The target was a bacterial large polyvalent protein-associated domain-containing protein.

Target sequence, possibly a single domain: MVLEELLKHDETFRYQLLSRMVEDCNYYLGYGNRNTRDLWANDEWEQIEIMQALYESFPPEKKPEWLTPDDILGYGERMLTPLGEI

Starting antibody Fv, numbered sequentially along VH and VL: VH: EVQLVESGPALVKPTQTLTLTCSFSGFSLSTSFVTVSWIRQPPGKALEWLALIYLMTDSDYITYSSSLKTRLTISKDTSKSQVVLTMTNMDPVDTATYYCARYDVIDLPPSSESELWGRGTLVTVSS VL: QPVLTQPPSASGTPGQRVTISCSGSSSIIRKARVSWYQQVPGTAPKLLIYGNNKRPSGVPDRFSGSKSATSASLAISGLQSEDEADYYCAALAWLGRLVLVFGGGTKLTVL

The predicted pose of the binder on its target:
């Protein structure tokens, strides 16, 4: 439902959202202290899944040059690998 | 409409290599961002995950069950819309129904059609 | 080897509410995406719950899921005779790599 509506937006919107969501992941992993409320999707799994879907929605020549599918998966690994219980 | 069909031998002798194919119709593997898993179920026993391949534009991400990883290889053939599992050194304890299952990230939230299982194929390992 | 533990069996009478547990370590469950599957004997599993607590379209709202740091639970309210089946939890988790872990399954009997 939510993803279907996001994918109906134009390329500019989808590109800006993807860029914002990447910045949210960087903040989450850094100064955001892994707070899920700082993610656009408000959920780690959905964040990564929506980012992947937005990335795929661009034709090859329109995909961001600064982002790869491996980068998106790497955000998932870093965000979702349990930290040691401290 | 997307459908998955497992295919492979019904009988395998001990030590032989099993090759299973998961064939997709109604969807192309070249569109990326699909997760395909292989799962097995020995008769009367629990489901056991074997391997997954997460399809990506440039390269795929592949993981295996840790206990079986030395015996398993998963790959794709995009032109045939197939995912292939190879399992070496088969033993009678490997007798099971083998399933492939697909999760399509693009269709979120999932519907009853966004995670699909094949009907399964029984593989019997016997002399 | 990661393990998810389910009771081997559960039972209830028509109209009752039944819960099925799925236990694991916090390192497995806390950050995992939990799914629940129904399997009628002789058929492939069917997705009941994804994303810990969400229902795919076509699944009745009498099926619900929840998750805590070390466990997940499937609840079936208004139990019906056709709910007699095997039920599996599964967790998709990052444990050094992406893995899928199934519970041992619970045979639900409707009395």
């Amino acid at each position: 439902m939510v993803l279907e509506e996001l994918l109906k937006h134009d390329e500019t919107f989808r590109y800006q959202l993807l860029s914002r969501m990447v910045e949210d992941c960087n903040y989450y992993l850094g100064y955001g202290n892994r707070n899920t409320r700082d993610l656009w999707a408000n959920d780690e799994w959905e964040q990564i899944e929506i980012m992947q879907a937005l990335y795929e929605s661009f034709p090859p020549e329109k995909k961001p040059e600064w982002l790869t599918p491996d980068d998106i998966l790497g955000y998932g690994e870093r965000m979702l690998t349990p930290l040691g219980e401290i | 409409e997307v459908q998955l069909v497992e295919s492979g031998p019904a009988l395998v002798k001990p030590t032989q290599t099993l090759t299973l194919t998961c064939s997709f119709s109604g969807f192309s593997l070249s569109t990326s961002f699909v997760t395909v898993s292989w799962i097995r179920q020995p008769p009367g026993k629990a489901l056991e995950w074997l391997a997954l391949i997460y399809l990506m534009t440039d390269s795929d991400y592949i993981t295996y069950s840790s206990s079986l990883k030395t015996r398993l290889t998963i790959s794709k053939d995009t032109s045939k819309s197939q995912v292939v599992l190879t399992m070496t050194n088969m033993d009678p304890v490997d007798t099971a129904t083998y399933y492939c299952a697909r999760y399509d990230v693009i269709d979120l939230p999932p519907s009853s059609e966004s995670e699909l299982w094949g009907r399964g194929t029984l593989v019997t390992v016997s002399s | 080897q990661p393990v998810l533990t389910q009771p081997p069996s559960a039972s209830g009478t028509p109209g009752q509410r039944v819960t099925i547990s799925c236990s694991g370590s916090s390192s497995i469950i806390r950050k995992a995406r939990v799914s629940w599957y129904q399997q009628v004997p002789g058929t492939a599993p069917k997705l009941l719950i994804y994303g810990n607590n969400k229902r795919p379209s076509g699944v009745p709202d009498r099926f619900s899921g929840s998750k805590s740091a070390t466990s997940a639970s499937l609840a079936i309210s208004g139990l019906q005779s056709e709910d007699e089946a095997d039920y599996y939890c599964a967790a998709l988790a990052w444990l050094g790599r992406l893995v899928l872990v199934f519970g041992g399954g619970t045979k639900l009997t409707v009395l």

All structures and binding outcomes here were predicted by computation, and none was measured.

## Design 1

VH D58→Y + VH L108→A replaced a CDR-H2 aspartate that grazed target P69 and a CDR-H3 leucine packed against target L3 and E49. Computed binding went down sharply. The tyrosine lay along target E56 to P59, but the alanine made no stable contact. Lost leucine packing may have outweighed the new contacts, although either replacement could have been responsible.

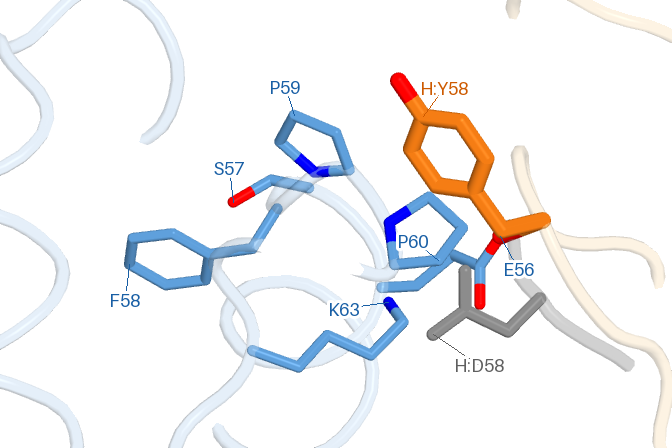
VH D58→Y superposed near target E56 to P59, with the old side chain gray, the new one orange and target residues blue. In every panel, a dashed line is a polar contact in that particular model; the text follows the consensus of the predictions, so the two can differ.

## Design 2

VL L92→Y enlarged a CDR-L3 residue resting on target W45. Relative to the starting sequence, still the working design, computed binding went down. The tyrosine kept that contact, so the cause was unclear; its ring may have fitted less well than leucine.

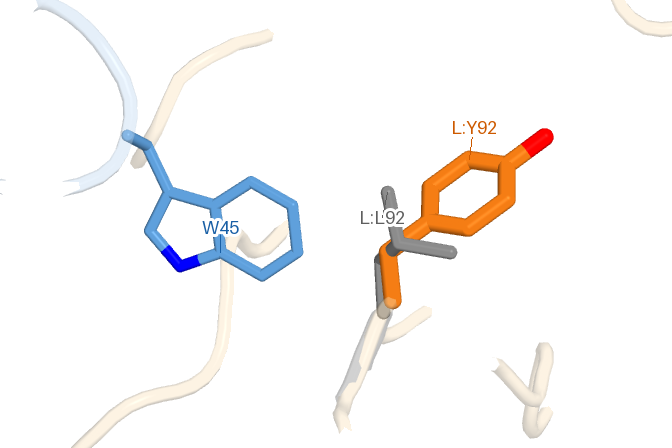
VL L92→Y beside target W45.

## Design 3

In VH Y54→N + VH I106→M, the CDR-H2 tyrosine had hydrogen-bonded to target Q52 and packed against Q52 and L73, while the CDR-H3 isoleucine had brushed target L3 and E56. The pair sent computed binding down. Methionine reached target A53, but asparagine scarcely met the tyrosine's partners, probably because it was too short.

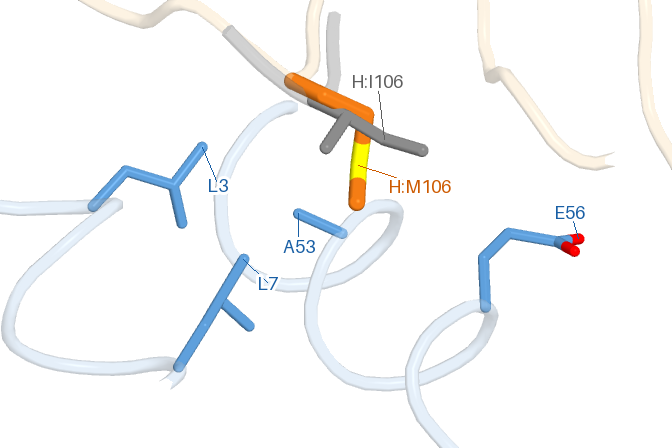
VH I106→M near target L3, L7, A53 and E56.

## Design 4

VL A93→L lengthened a CDR-L3 side chain at the edge of target W45. Computed binding held about level, and the replacement was not kept. Leucine touched W45 just as lightly. Hydrogen bonds gained elsewhere, including those from VH T57 to target E56, may have offset contacts lost by VH F33 and Y54.

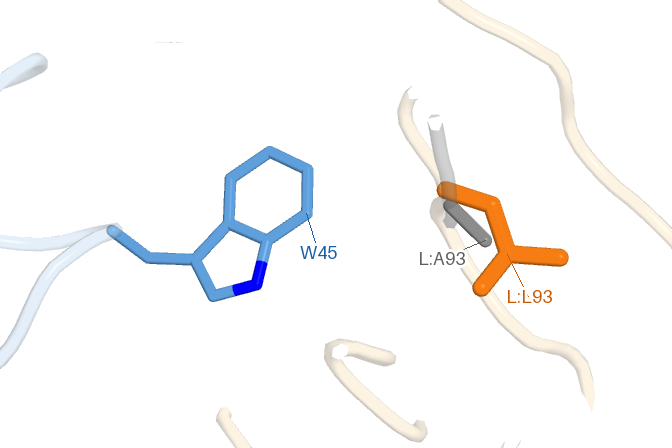
VL A93→L beside target W45.

## Design 5

VL A32→Y + VL R33→W altered CDR-L1, where the alanine had skimmed target W45 and the arginine had lain against it while forming a salt bridge with target E49. Computed binding went far down, and no reliable pose emerged. Losing the charge pair or crowding W45 with two large rings could explain this.

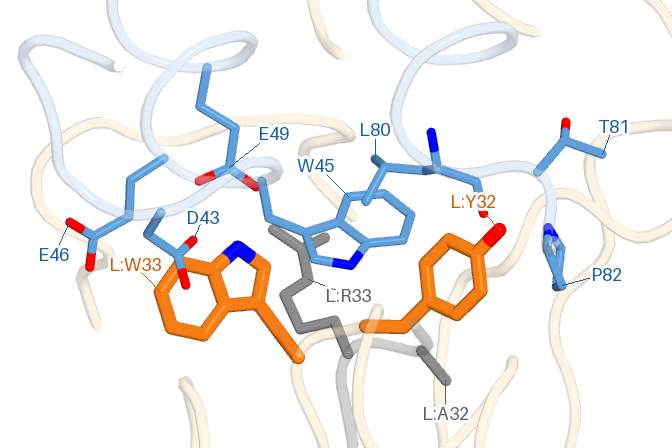
VL A32→Y + VL R33→W superposed near target W45, E46 and E49.

## Design 6

VH F33→L + VH M56→Q + VH D107→L spanned all three VH loops. The phenylalanine had contacted target Q52, Y55, E56 and P69, the methionine target P69 and L73, and the aspartate nothing consistently. Computed binding went up, and this became the working design.

VH L33 packed against target Q52, A53 and E56, while VH Q56 retained target P69 and hydrogen-bonded to D70. VH S32 and T57 gained hydrogen bonds to target E56, and VH L107 grazed target E49. The added bonds and the removal of a negative charge near an acidic surface plausibly helped, but no replacement was tested alone.

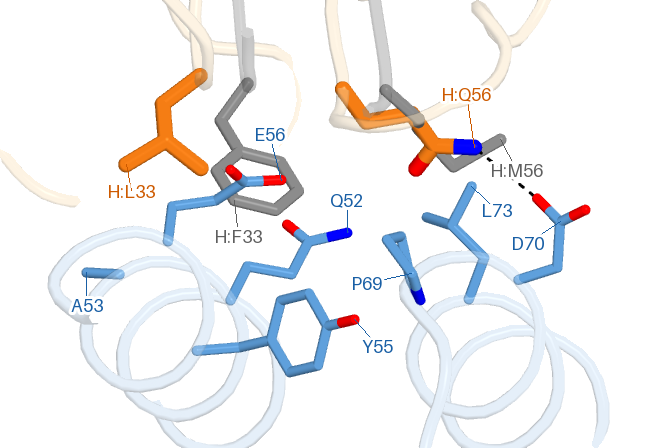
VH F33→L + VH M56→Q among target Q52, E56, P69, D70 and L73.

## Design 7

VH L108→P replaced a leucine that now leaned on target E49. Computed binding was essentially unchanged, and leucine stayed. Proline had no lasting contact, but a new salt bridge between VL R30 and target E85 may have compensated.

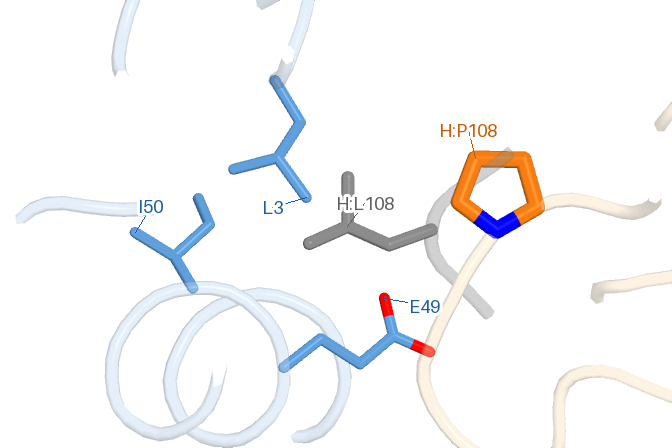
VH L108→P near target L3, E49 and I50.

## Design 8

VH Y61→T + VH L107→M changed a CDR-H2 tyrosine packed against target L73 and a leucine just touching target E49. Computed binding went down steeply. Threonine still met L73, but methionine found no stable partner, and VH Q56 lost target P69 and D70. The aromatic ring may have supported the neighboring loop contacts, though its role was not isolated.

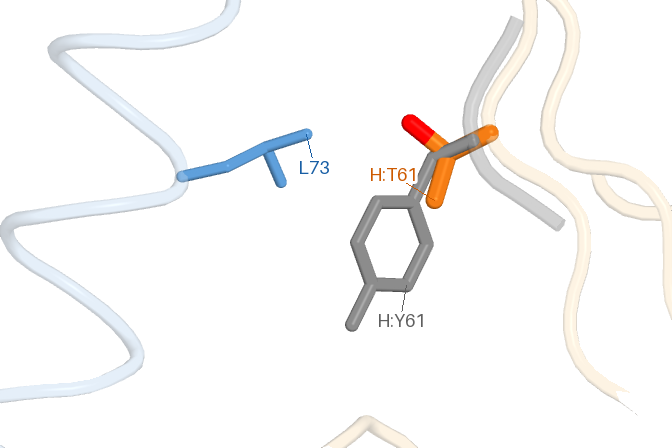
VH Y61→T beside target L73.

## Design 9

In VH T57→S + VH I106→K, the threonine had hydrogen-bonded to target E56 and touched K63, and the isoleucine had packed against target W45 and E49. Computed binding went up, so both replacements entered the working design. Serine preserved the bonds to E56, and VH D58 settled against target P69. Lysine made no persistent contact, but its charge may have suited the acidic surroundings.

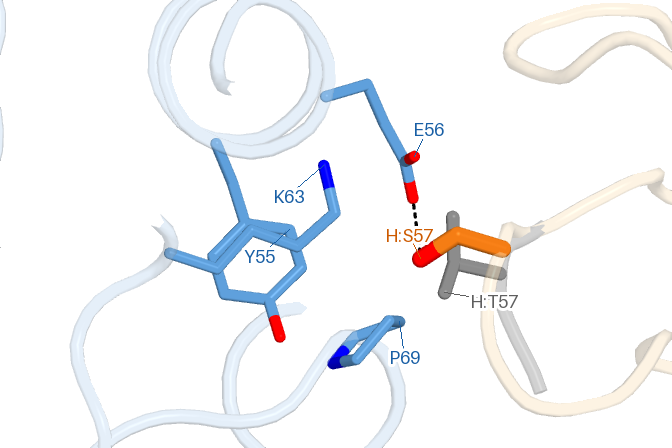
VH T57→S near target Y55, E56, K63 and P69.

## Design 10

VH V105→L extended a CDR-H3 residue lying against target E49. With this single replacement computed binding went up, and it was carried forward. Leucine kept E49 and also reached target L3, while VH L108 gained target E4. The extra length probably allowed hydrophobic packing against the target's N-terminal helix.

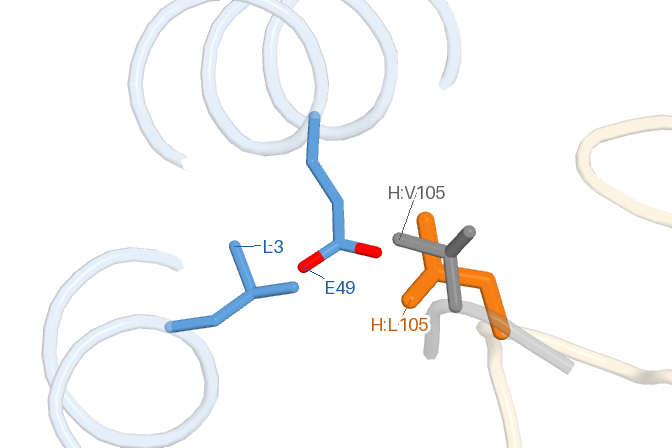
VH V105→L with target L3 and E49.

## Design 11

VH P110→S + VL L98→F replaced a CDR-H3 proline resting on target M1 and a CDR-L3 leucine resting on target W45. Computed binding went down. Serine lost M1, whereas phenylalanine stayed on W45. The missing contact, a looser loop or the extra bulk could each have contributed.

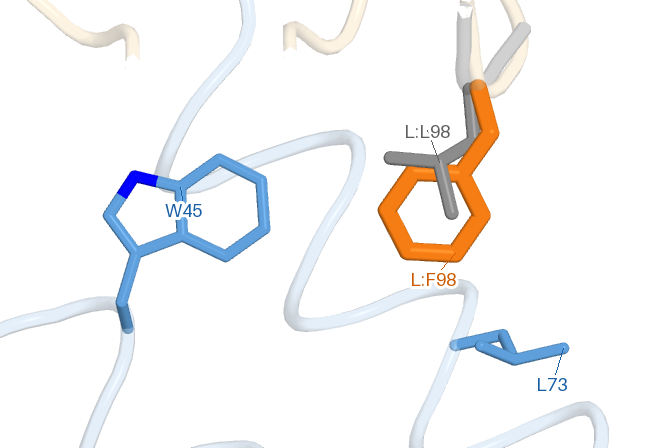
VL L98→F near target W45 and L73.

## Design 12

VH Q56→M + VH S57→T restored two starting residues. The glutamine had hydrogen-bonded to target D70 and packed against P69 and L73; the serine had bonded to target E56. The reversion brought computed binding down. Methionine kept the packing without the D70 bond, and threonine lacked the backbone bond to E56. These losses likely mattered, even though VH S59 picked up a bond to target D70.

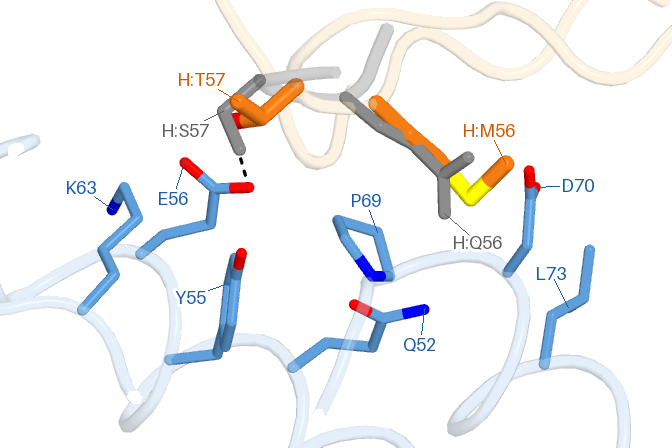
VH Q56→M + VH S57→T near target E56, P69, D70 and L73.

## Design 13

VH S32→H + VL A93→W + VL L95→H replaced a serine hydrogen-bonded to target E56, an alanine skimming target W45 and a leucine against target P82. Computed binding barely moved, and the working design was retained. VH H32 touched E56 without bonding, and VL W93 took over P82 from VL position 95. Gains and losses may have roughly canceled.

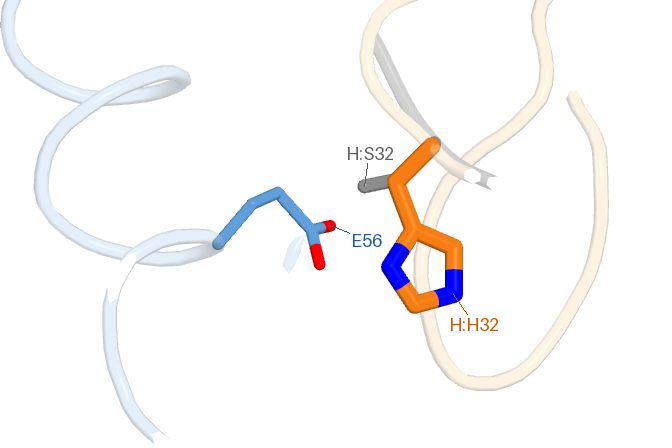
VH S32→H beside target E56.

## Design 14

VH Y54→R + VL S27→N changed the tyrosine spanning target Q52 and L73 and a CDR-L1 serine touching target P82. Computed binding went down. Asparagine maintained the P82 contact, but arginine only brushed Q52 and L73 and made no hydrogen bond there. As in design 3, losing the tyrosine seemed the likelier cause.

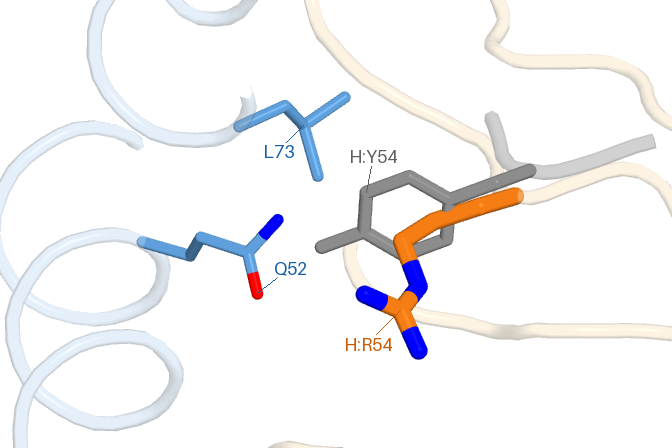
VH Y54→R with target Q52 and L73.

## Design 15

VH L105→N put a polar amide of similar size in place of the leucine contacting target L3 and E49. This took computed binding down. Asparagine held neither partner, and several packing contacts elsewhere lapsed, supporting the inference that this position favored a hydrophobic side chain.

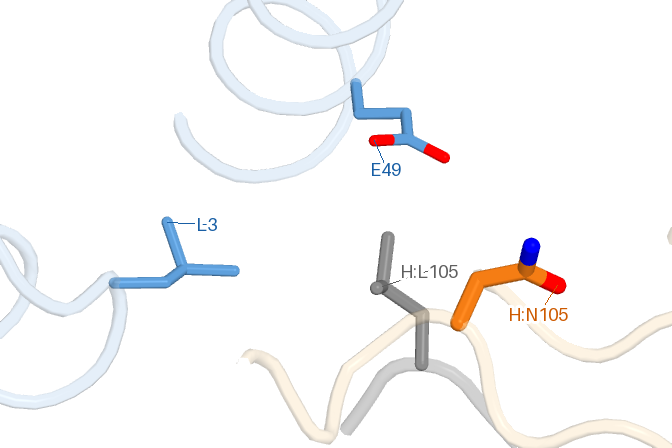
VH L105→N near target L3 and E49.

## Design 16

VL A93→P replaced the alanine that only skimmed target W45. Computed binding went down by a wide margin. Proline's own contact was equally slight, but VL K31 lost its backbone hydrogen bond to W45, and VL L95 and L98 lost their packing. Since larger residues had been tolerated here, proline's backbone constraint probably distorted CDR-L3.

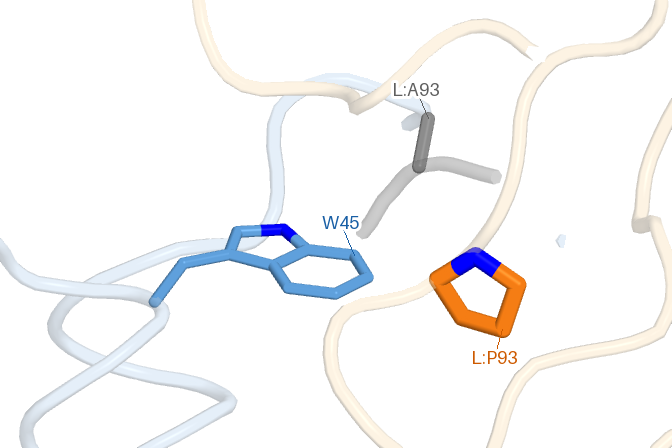
VL A93→P superposed beside target W45.

## Design 17

VL R33→F + VL L92→F + VL L95→F replaced the arginine that engaged target W45 and E49 and the leucines against target W45 and P82, respectively. Computed binding went down heavily. The Fv adopted a different pose, with VL F33 against target T12, F13 and Q16. The lost salt bridge and added bulk may together have disfavored the original site.

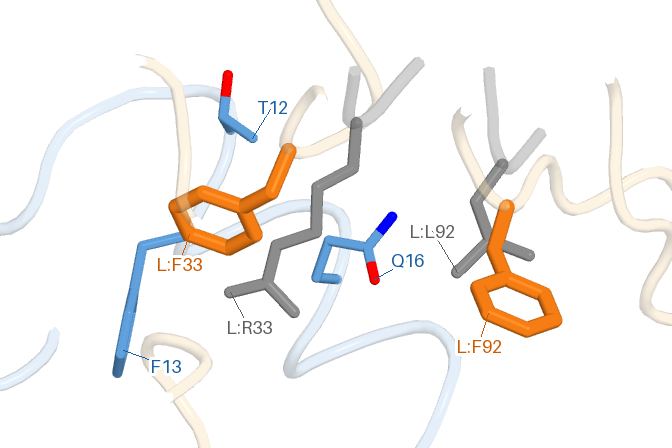
VL R33→F + VL L92→F superposed near target T12, F13 and Q16.

## Design 18

VH Y54→N + VH P110→F + VL W94→R changed the tyrosine on target Q52 and L73, the proline on target M1, and a CDR-L3 tryptophan contacting target W45, L73, G76, E77 and L80. Computed binding went far down, and the complex could not be modeled with confidence. A charge in the tryptophan's largely nonpolar site was a plausible cause, inseparable from the other replacements.

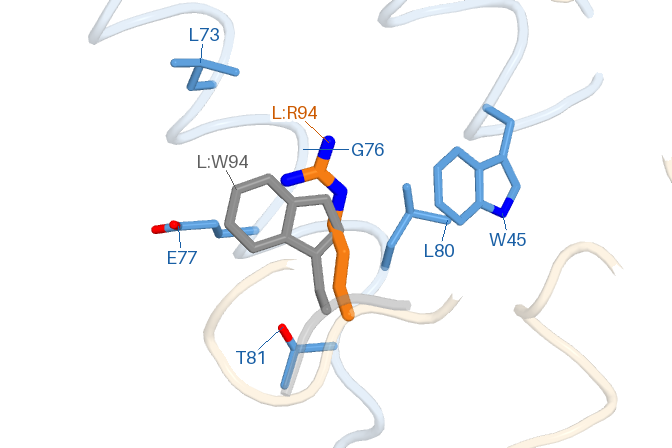
VL W94→R with target W45, L73, G76, E77 and L80.

## Final design and target preferences

Design 10 was the best overall, with a confidently predicted interface and computed binding far above the start. It carried VH F33→L + M56→Q + T57→S + V105→L + I106→K + D107→L, with VL unchanged.

Final sequence: VH: EVQLVESGPALVKPTQTLTLTCSFSGFSLSTSLVTVSWIRQPPGKALEWLALIYLQSDSDYITYSSSLKTRLTISKDTSKSQVVLTMTNMDPVDTATYYCARYDLKLLPPSSESELWGRGTLVTVSS VL: QPVLTQPPSASGTPGQRVTISCSGSSSIIRKARVSWYQQVPGTAPKLLIYGNNKRPSGVPDRFSGSKSATSASLAISGLQSEDEADYYCAALAWLGRLVLVFGGGTKLTVL

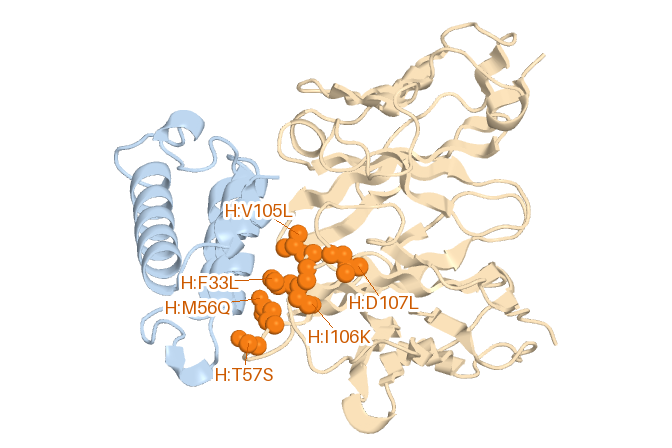
The final complex, with the target pale blue, the binder pale orange and side chains differing from the start as orange spheres.

The predictions favored nonpolar packing around target W45 and L73, supplied by aromatic VL W94, VH Y54 and VH Y61 and by leucines at VL 92 and 98. At VH 105, leucine reaching target L3 outperformed valine and asparagine, the clearest isolated gain.

The target's acidic residues were best met by positive charges and hydrogen-bond donors. VL K31, R33 and K54 paired with target E44, E49 and E46, respectively. Serines at VH 32 and 57 bonded to target E56, next to the packing of VH L33, and VH Q56 bonded to target D70.

The predictions disfavored proline at VL 93, tyrosine at VL 92 and asparagine at VH 105. Less directly, combined replacements argued against giving up VL R33 or the interface aromatics, and against crowding target W45 with further rings.